The nanobody covers one face of a helix in its target, a Holliday junction resolvase, where hydrophobic side chains lie among charged and polar ones. Its CDR3 loop reaches past this helix to a neighbouring strand and a segment near the C-terminus.

Target sequence: MQRISQKIIGVPYGKTKDEIGQLLLRNWQNAIVEQTKNLPKIKGVCVLKLNFLLPADKFPARFPYGPDLEGLIGRVMDSLNSTIFSEVAGGHSCIMSLSVKKTKVPSDKEAGVWLEILTLDS

Starting nanobody: QVQLVESGGGLVQAGDSLRLSCAASGRTSDIRTMGWFRQAPGKERERVASIYLINGNTDYADSVKGRFTISRDNAKRTLYLQMNTLKPEDTAVYYCAAVKLYGGAYWGQGTQVTVSS

Structure prediction before any mutation:
């Protein structure tokens, strides 16, 4: 059993319809790729934990409470398929258990996602 | 804290080429993405092209693929847009944009490109 723990820094994005938002989303996706390209490749089944660290303007105290977890997860998985999951058939389908949360942080400087991966030895 | 200045716009005929430049100054060290947007009269601003500065990964709007090329000069902190085979529908104000790792989007004032038939 191996454990990978990495903070990916940057402001997370989930989904967007406007052209300016698309630039910000691509910036986030490229930041994930850049920061995970040198991590060990996953070869088999694993457990994944994600903690999205969202600054106040993306995690308001009232409805709407910021981006949906599904969108946030999707953008991370799209990027990780080209890095840590690039050598396993089916990409992120190797994840047997996924735990995800959103956590508010004071500013953009603390924003990101904590990635934790536990590989399962058979 | 980041200033972007576009140049190279002008009036050209359909089929001509034009090269836009965007000079970045100020606190530029954590810029990760730069790009070009355009806005024609009566239309919303649309994305044209972008580049991730760390790895050079590019993205283009379908309407400009094969005709436009985004590039950069890291030493001069200058972004370029080479526009070939220009069409009247490319007529717009072109804006340079920059995005930092820690958030913040910055815009230039724009440069006019006019393509006559």
């Amino acid at each position: 059993m191996q454990r990978i723990s990495q903070k990916i820094i940057g402001v997370p994005y989930g989904k967007t319809k406007d052209e300016i938002g698309q630039l910000l989303l691509r910036n986030w996706q490229n930041a994930i790729v850049e920061q995970t390209k040198n991590l060990p490749k996953i070869k088999g089944v694993c457990v994944l934990k994600l903690n999205f660290l969202l600054p106040a303007d993306k995690f308001p105290a009232r409805f709407p409470y910021g981006p949906d977890l599904e969108g946030l997860i999707g953008r991370v998985m799209d990027s990780l398929n080209s890095t840590i999951f690039s050598e396993v058939a089916g990409g992120h389908s190797c994840i047997m258990s996924l735990s995800v949360k959103k956590t508010k942080v004071p500013s953009d400087k603390e924003a990101g996602v904590w990635l934790e991966i536990l590989t399962l030895d058979s | 804290q980041v200033q972007l200045v576009e140049s190279g716009g002008g009036l050209v005929q359909a089929g001509d080429s034009l090269r836009l430049s965007c000079a970045a100054s100020g606190r530029t060290s954590d810029i990760r993405t730069m790009g070009w947007f355009r806005q024609a009269p009566g239309k919303e601003r649309e994305r044209v092209a972008s580049i991730y500065l760390i790895n050079g990964n590019t993205d283009y709007a379908d309407s400009v693929k094969g005709r436009f090329t985004i590039s950069r000069d890291n030493a001069k902190r200058t972004l370029y847009l080479q526009m070939n085979t220009l069409k009247p529908e490319d007529t717009a104000v072109y804006y340079c944009a920059a995005v930092k790792l820690y958030g913040g989007a910055y815009w230039g004032q724009g440069t006019q490109v006019t393509v006559s038939s």

Every structure and binding outcome here is computed, and none is measured. Numbering runs sequentially along each chain, without an antibody scheme, and residues belong to the binder unless marked as the target's. Each variant is made from, and compared with, the best design so far, called the parent sequence.

## Variant 1

With Arg32Tyr + Thr33Asp + Ser50Gly + Gly103Ala, the binder is predicted to grip the target far worse. In the parent, Thr33 of CDR1 rests against target Leu23 and hydrogen-bonds to target Asn27, while the other three residues only graze the surface. The variant cannot be placed reliably. A carboxylate beside a leucine is one plausible cause.

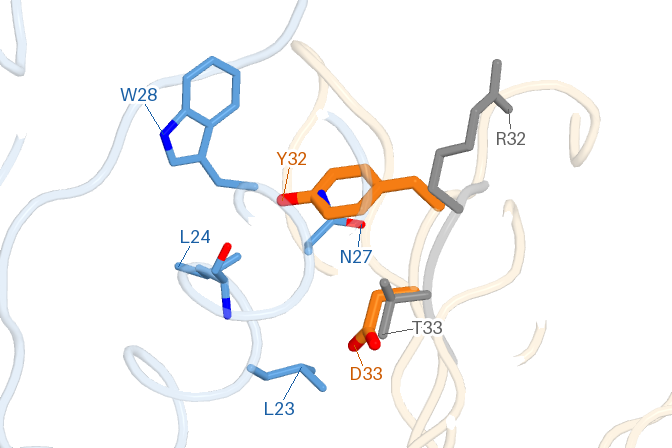
Thr33Asp and Arg32Tyr are laid onto the parent's pose, with old side chains gray, new ones orange, and target Leu23, Leu24, Asn27 and Trp28 blue. Here and below, any dashes link polar atoms that lie close in one sampled model; the text follows the consensus of the predictions, so the two can differ.

## Variant 2

Introduce Asp59Tyr + Leu101Lys and you get a steep decline in predicted binding. CDR2 gives up the acid that pairs with target Arg26, and CDR3 gains a charge where leucine meets target Ile9. Either could explain why no dependable pose emerges.

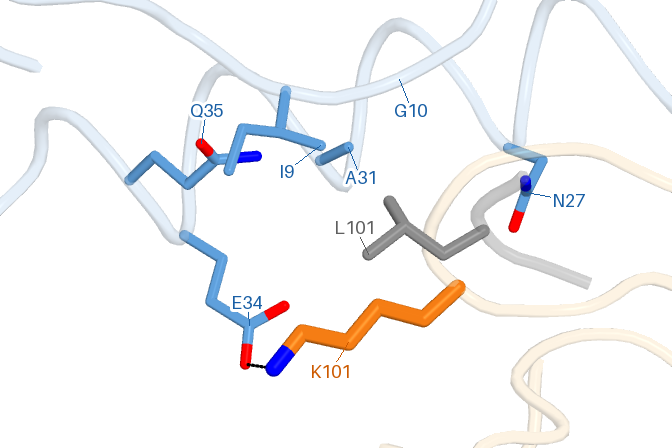
Leu101Lys is shown with target Ile9, Gly10 and Ala31.

## Variant 3

The Lys100Thr variant's predicted affinity rises above the parent's. This CDR3 residue bonds to target Asn27 through its backbone, which threonine preserves. In the framework, Arg45 gains a salt bridge to target Glu19 as Arg47 loses some contact there. The local contacts do not explain the gain, but Lys100Thr joins the parent sequence.

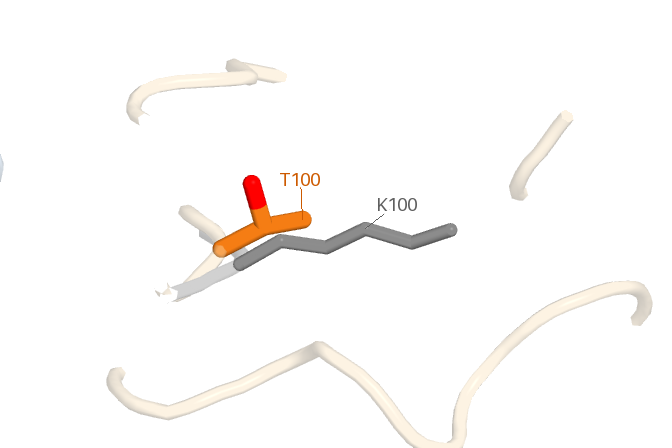
Lys100Thr is shown with no target residue close enough to draw.

## Variant 4

With Tyr52Ser + Gly103Tyr, the modelled grip is far weaker. Serine removes the CDR2 ring lying against target Asn30 and Glu34, while tyrosine may crowd CDR3 near target Val11, Tyr13 and Leu24. Without a reliable pose, both explanations remain guesses.

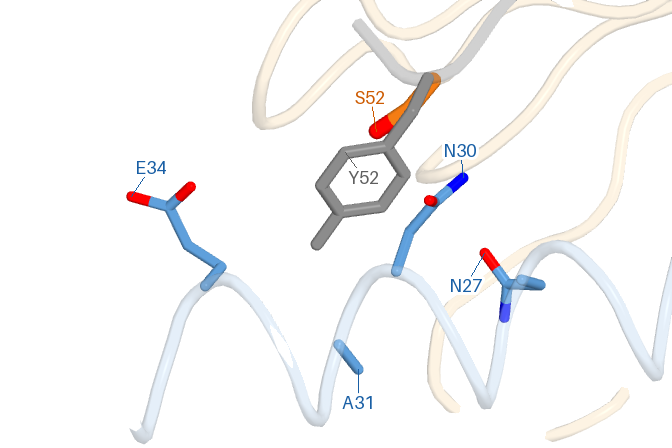
Tyr52Ser appears beside target Asn30, Ala31 and Glu34.

## Variant 5

Arg32Asn + Gly35Gln brings a large decline in predicted binding. The original CDR1 residues only brush target Asn27 and Leu23, respectively, yet the variant finds no trustworthy placement. Gly35 may occupy a spot too tight for glutamine.

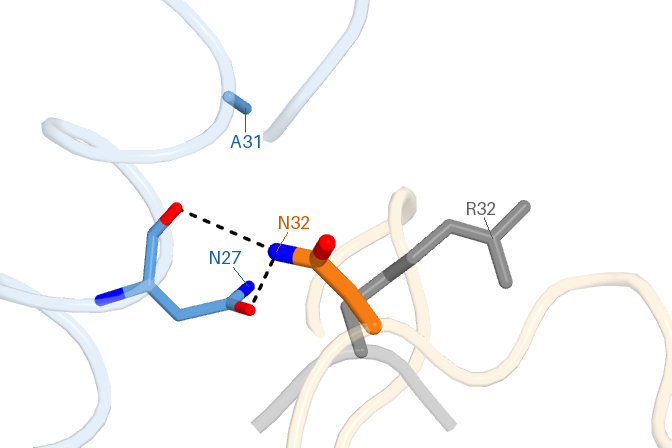
Arg32Asn is drawn with target Asn27 and Ala31.

## Variant 6

The computed affinity of Arg32Gly + Thr33Phe + Ser50Asn + Tyr102Val sinks far below the parent's. Phenylalanine cannot reproduce Thr33's hydrogen bond to target Asn27, and valine offers less surface than the CDR3 tyrosine lying against target Asp108 and Lys109. Either loss could matter, but the pose is too uncertain to tell.

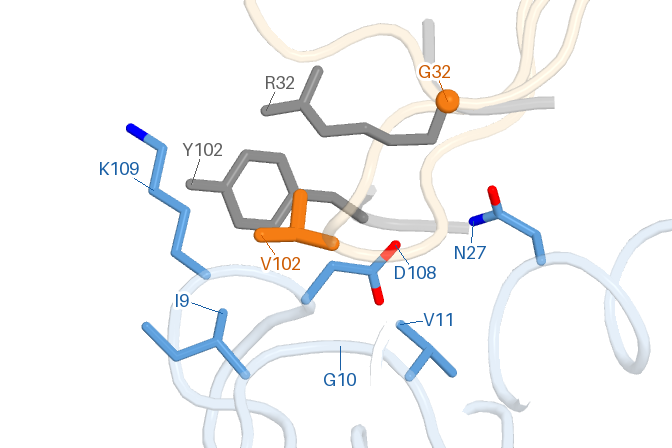
Tyr102Val and Arg32Gly are shown with target Ile9, Asn27, Asp108 and Lys109.

## Variant 7

With Ser50Thr + Ile54Leu + Asp59His + Leu101Phe, the binder is expected to hold the target far worse. Thr50, Leu54 and Phe101 pack against target Leu23, Glu34 and Ile9, respectively. However, His59 loses the salt bridge to target Arg26, and Asn57 loses its hydrogen bond to target Asn30. Packing apparently cannot replace these polar CDR2 links.

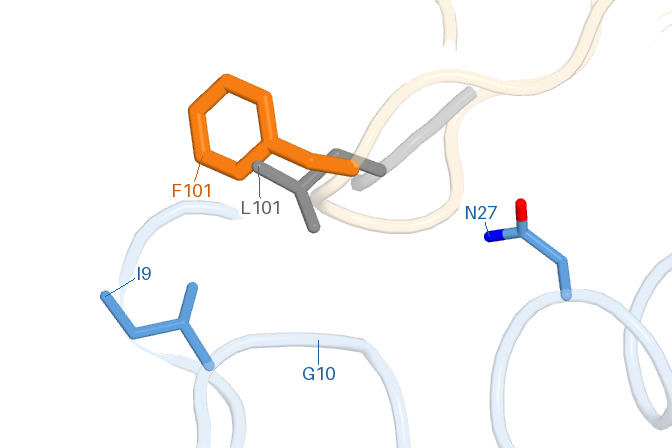
Leu101Phe appears with target Ile9, Gly10 and Asn27.

## Variant 8

Introduce Asn55Ser + Ala105Leu and you get an improvement in predicted binding. In CDR2, Ser55 grazes target Asn30, where asparagine has no steady partner. In CDR3, alanine's packing against target Ile20 gives way to light leucine contact with target Ile20 and Leu23.

Framework Phe37 regains target Ile20, and Arg47 recovers its backbone hydrogen bond to target Glu19 as Arg45 lets go. The benefit may therefore come from how the binder seats itself. Both mutations are carried forward.

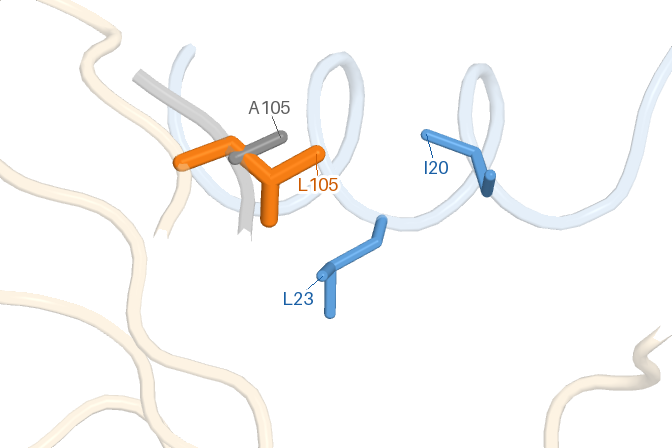
Ala105Leu is shown beside target Ile20 and Leu23.

## Variant 9

The Ser50Gln + Tyr52Leu variant's modelled affinity falls below the parent's. Gln50 packs more fully against target Leu23, but Leu52, now against target Arg26 and Asn30, lacks tyrosine's hydrogen bond to target Glu34. Asn57 and Asp59 also lose their polar links, suggesting a wider disturbance of CDR2.

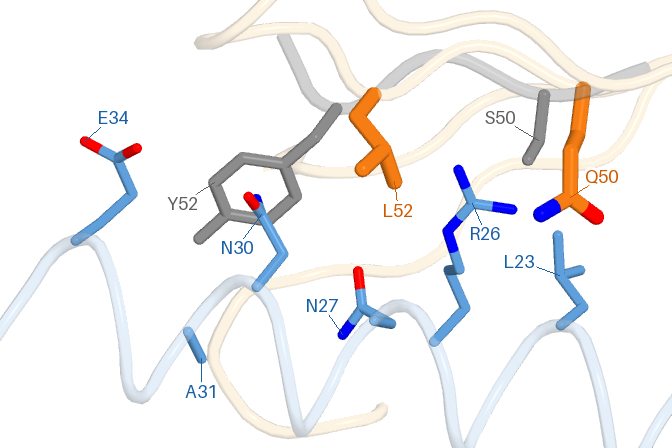
Tyr52Leu and Ser50Gln are drawn with target Leu23, Arg26, Asn30 and Glu34.

## Variant 10

With Ile54Leu, the predicted grip is about the same. Both isomers pack from CDR2 against target Glu34. Tyr52 loses its hydrogen bond to that glutamate, so this bond alone seems to contribute little. The parent stays unchanged.

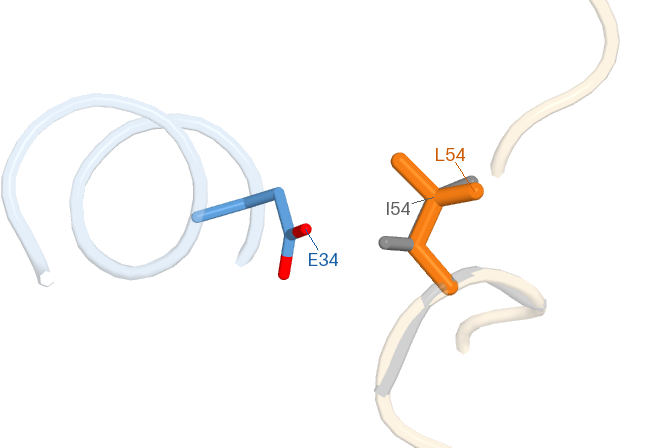
Ile54Leu is shown next to target Glu34.

## Variant 11

Introduce Ile31Val + Leu101Ile + Gly103Ser + Gly104Asp and computed binding improves. In CDR3, Ile101 keeps target Ile9 and adds target Gly10. Ser103 settles against target Val11 and Tyr13, where glycine only skims the surface. Position 104, previously unengaged, forms a salt bridge with target Lys58, though it also nears the like charge of target Asp108. Position 31 in CDR1 has no steady contact either way.

A closer CDR3 fit is the likely reason, although no single mutation can take the credit. All four enter the parent sequence.

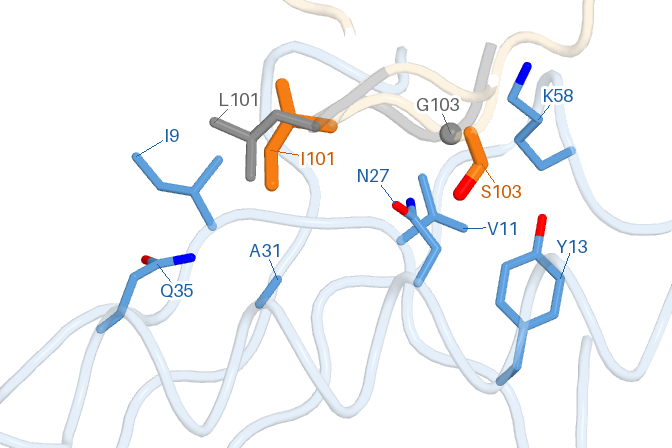
Leu101Ile and Gly103Ser appear with target Ile9, Val11, Tyr13 and Lys58.

## Variant 12

The predicted affinity of Tyr102Arg + Asp104Thr stays level with the parent's. Arg102 keeps tyrosine's packing against target Asp108 and Lys109 and bonds to their backbone, while Arg32 pairs with target Glu34. Thr104 gives up both the bridge to target Lys58 and the nearby repulsion. Gains and losses may cancel, and neither mutation is kept.

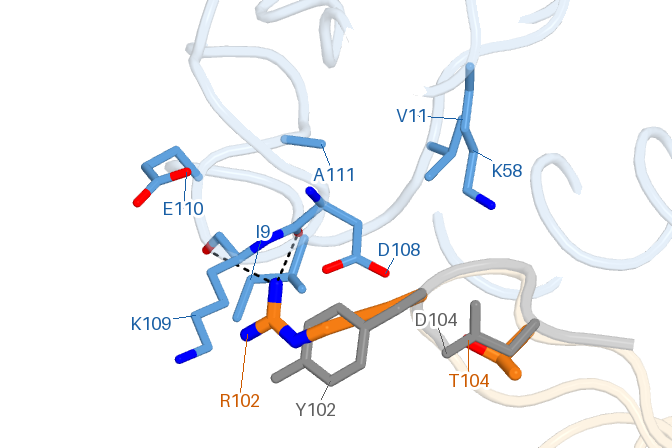
Tyr102Arg and Asp104Thr are shown with target Lys58, Asp108 and Lys109.

## Variant 13

With Arg32Asn + Thr33Tyr + Ile54Lys + Asp59His, the binder grips far worse in the prediction. Tyr33 spreads across target Leu23, Arg26 and Asn27 but loses threonine's hydrogen bond. His59 offers target Arg26 a hydrogen bond in place of a salt bridge, and Tyr52 and Asn57 lose their hydrogen bonds. The bulky ring may unsettle this polar network.

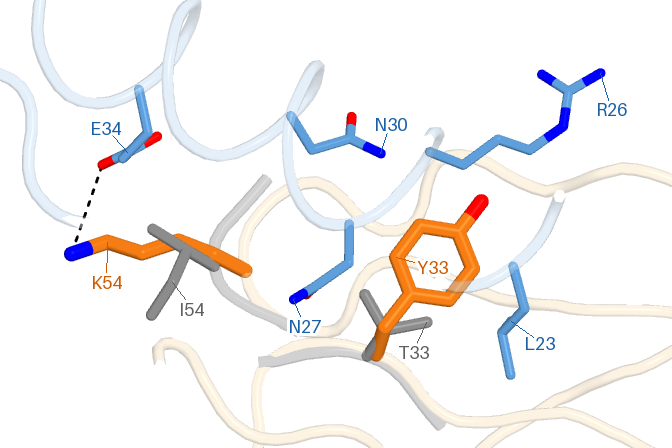
Thr33Tyr and Ile54Lys are drawn with target Leu23, Arg26, Asn27 and Glu34.

## Variant 14

Introduce Ser50Gly and you get no real shift in predicted binding. This CDR2 serine's faint contact with target Leu23 disappears and seems dispensable. The parent keeps serine.

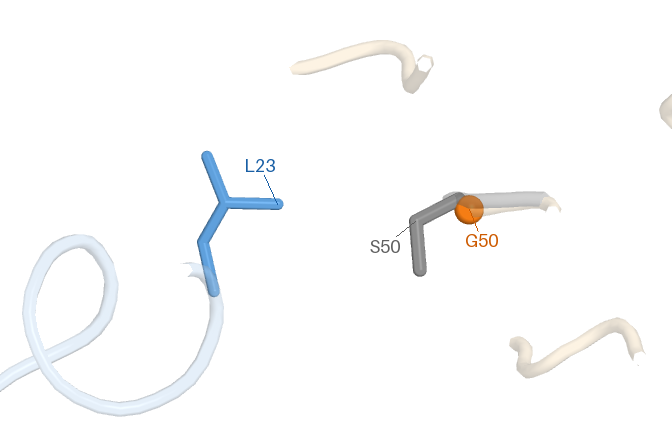
Ser50Gly appears beside target Leu23.

## Variant 15

The Arg32Lys variant's affinity is expected to stay level with the parent's. Lysine forms a salt bridge with target Glu34, which arginine only brushes. Surface ion pairs often barely repay the cost of shedding water, which may apply here. The mutation is not retained.

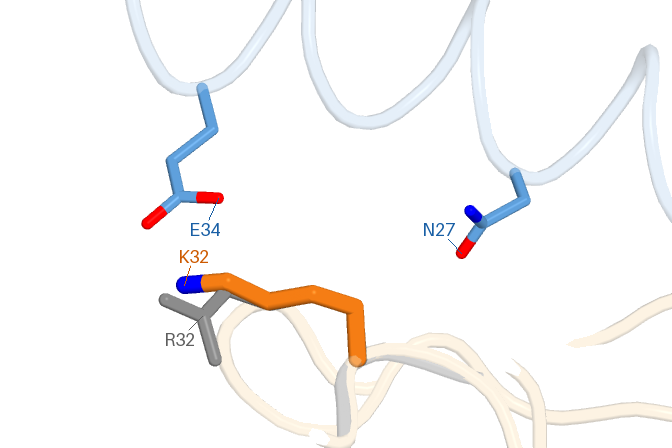
Arg32Lys is shown with target Asn27 and Glu34.

## Variant 16

With Ile54Arg + Asp104Glu, the modelled grip is much the same. Arg54 adds a salt bridge to the existing packing against target Glu34, while the longer Glu104 loses target Lys58. One bridge may offset the other, or neither may matter much. The parent stands.

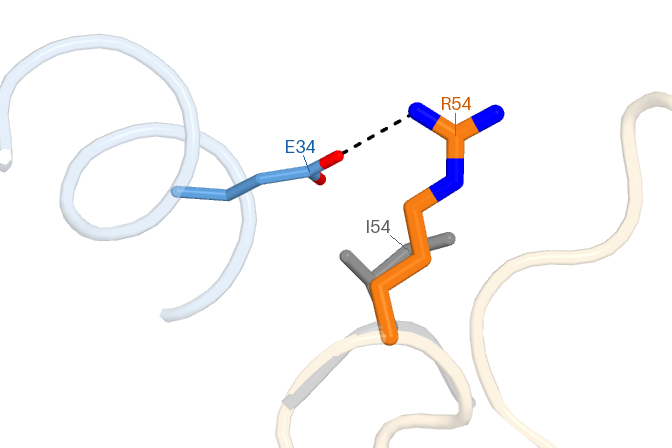
Ile54Arg is drawn beside target Glu34.

## Variant 17

Thr33Tyr + Asp59Trp produces a sharp decline in computed binding. Tyr33 again trades the hydrogen bond to target Asn27 for broader packing. Trp59 loses target Arg26, and Asn57 no longer bonds to target Asn30. Large aromatics seem poor substitutes for these small polar residues.

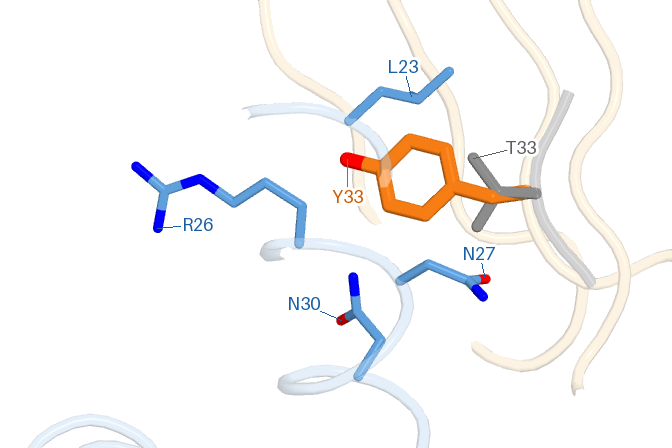
Thr33Tyr appears with target Leu23, Arg26, Asn27 and Asn30.

## Variant 18

The Ser103Val variant's predicted affinity sinks below the parent's. Valine keeps target Val11 and Tyr13 and adds target Leu24, but neighbouring Asp104 loses target Lys58. Variants 12 and 16 lose that bridge without a net cost, so the branched side chain may also strain CDR3, or serine's hydroxyl may be missed.

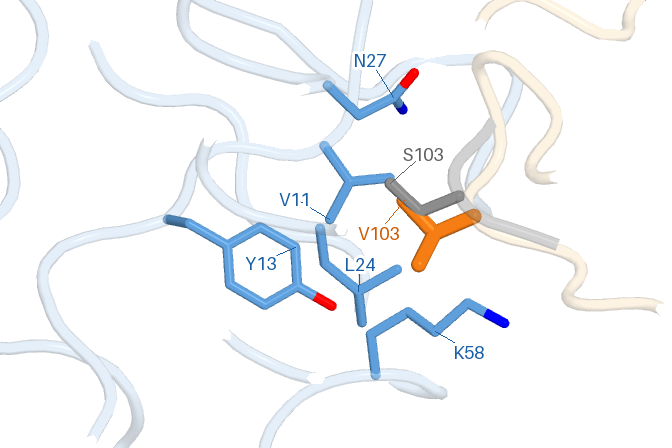
Ser103Val is shown with target Val11, Tyr13, Leu24 and Lys58.

## Variant 19

Introduce Arg32His + Asp59Gln + Ile101Tyr + Tyr102Arg and predicted binding declines. Neutral Gln59 hydrogen-bonds to target Arg26 without pairing with its charge, and Tyr101 only skims target Ile9 and Gly10, where isoleucine packs. Arg102's new salt bridge to target Asp108 apparently does not compensate.

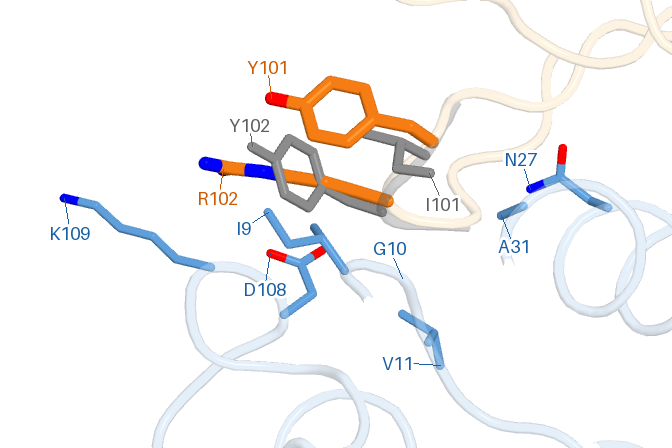
Tyr102Arg and Ile101Tyr are drawn with target Ile9, Gly10, Asp108 and Lys109.

## What this target wants from a binder

The best design is variant 11, predicted to bind far better than the starting nanobody, with a confidently modelled interface. It carries Ile31Val + Asn55Ser + Lys100Thr + Leu101Ile + Gly103Ser + Gly104Asp + Ala105Leu.

Final sequence: QVQLVESGGGLVQAGDSLRLSCAASGRTSDVRTMGWFRQAPGKERERVASIYLISGNTDYADSVKGRFTISRDNAKRTLYLQMNTLKPEDTAVYYCAAVTIYSDLYWGQGTQVTVSS

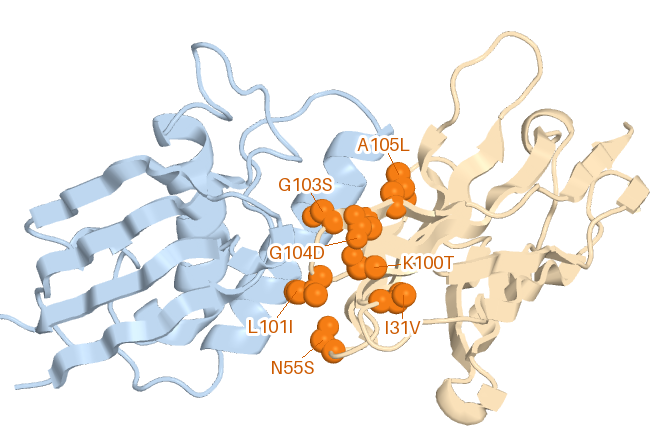
The whole complex shows the target in pale blue and the binder in pale orange, with side chains that differ from the start as orange spheres.

Along the helix, the predictions favor hydrophobic cover from Phe37, Val99 and Trp107 over target Ile20, Leu23 and Leu24, with Arg47 pairing with target Glu19, though these binder positions are never varied. Beside that patch they favor a small hydrogen-bonding Thr33 for target Asn27, an aromatic Tyr52 and a polar Asn57 for target Asn30, and an acidic Asp59 for target Arg26. Every variant replacing Thr33, Tyr52 or Asp59 fares worse, although each carries other mutations too.

In CDR3, the predictions favor threonine over lysine at 100, an aliphatic residue at 101 against target Ile9, and serine over valine at 103. Positions 102 and 104 appear more tolerant, as do 32, 50 and 54 in the other loops, and extra salt bridges to target Glu34 bring no clear benefit. The changes to avoid, on these predictions, are bulky rings at 33, loss of the charge at 59, and added packing that costs the polar bonds along the helix.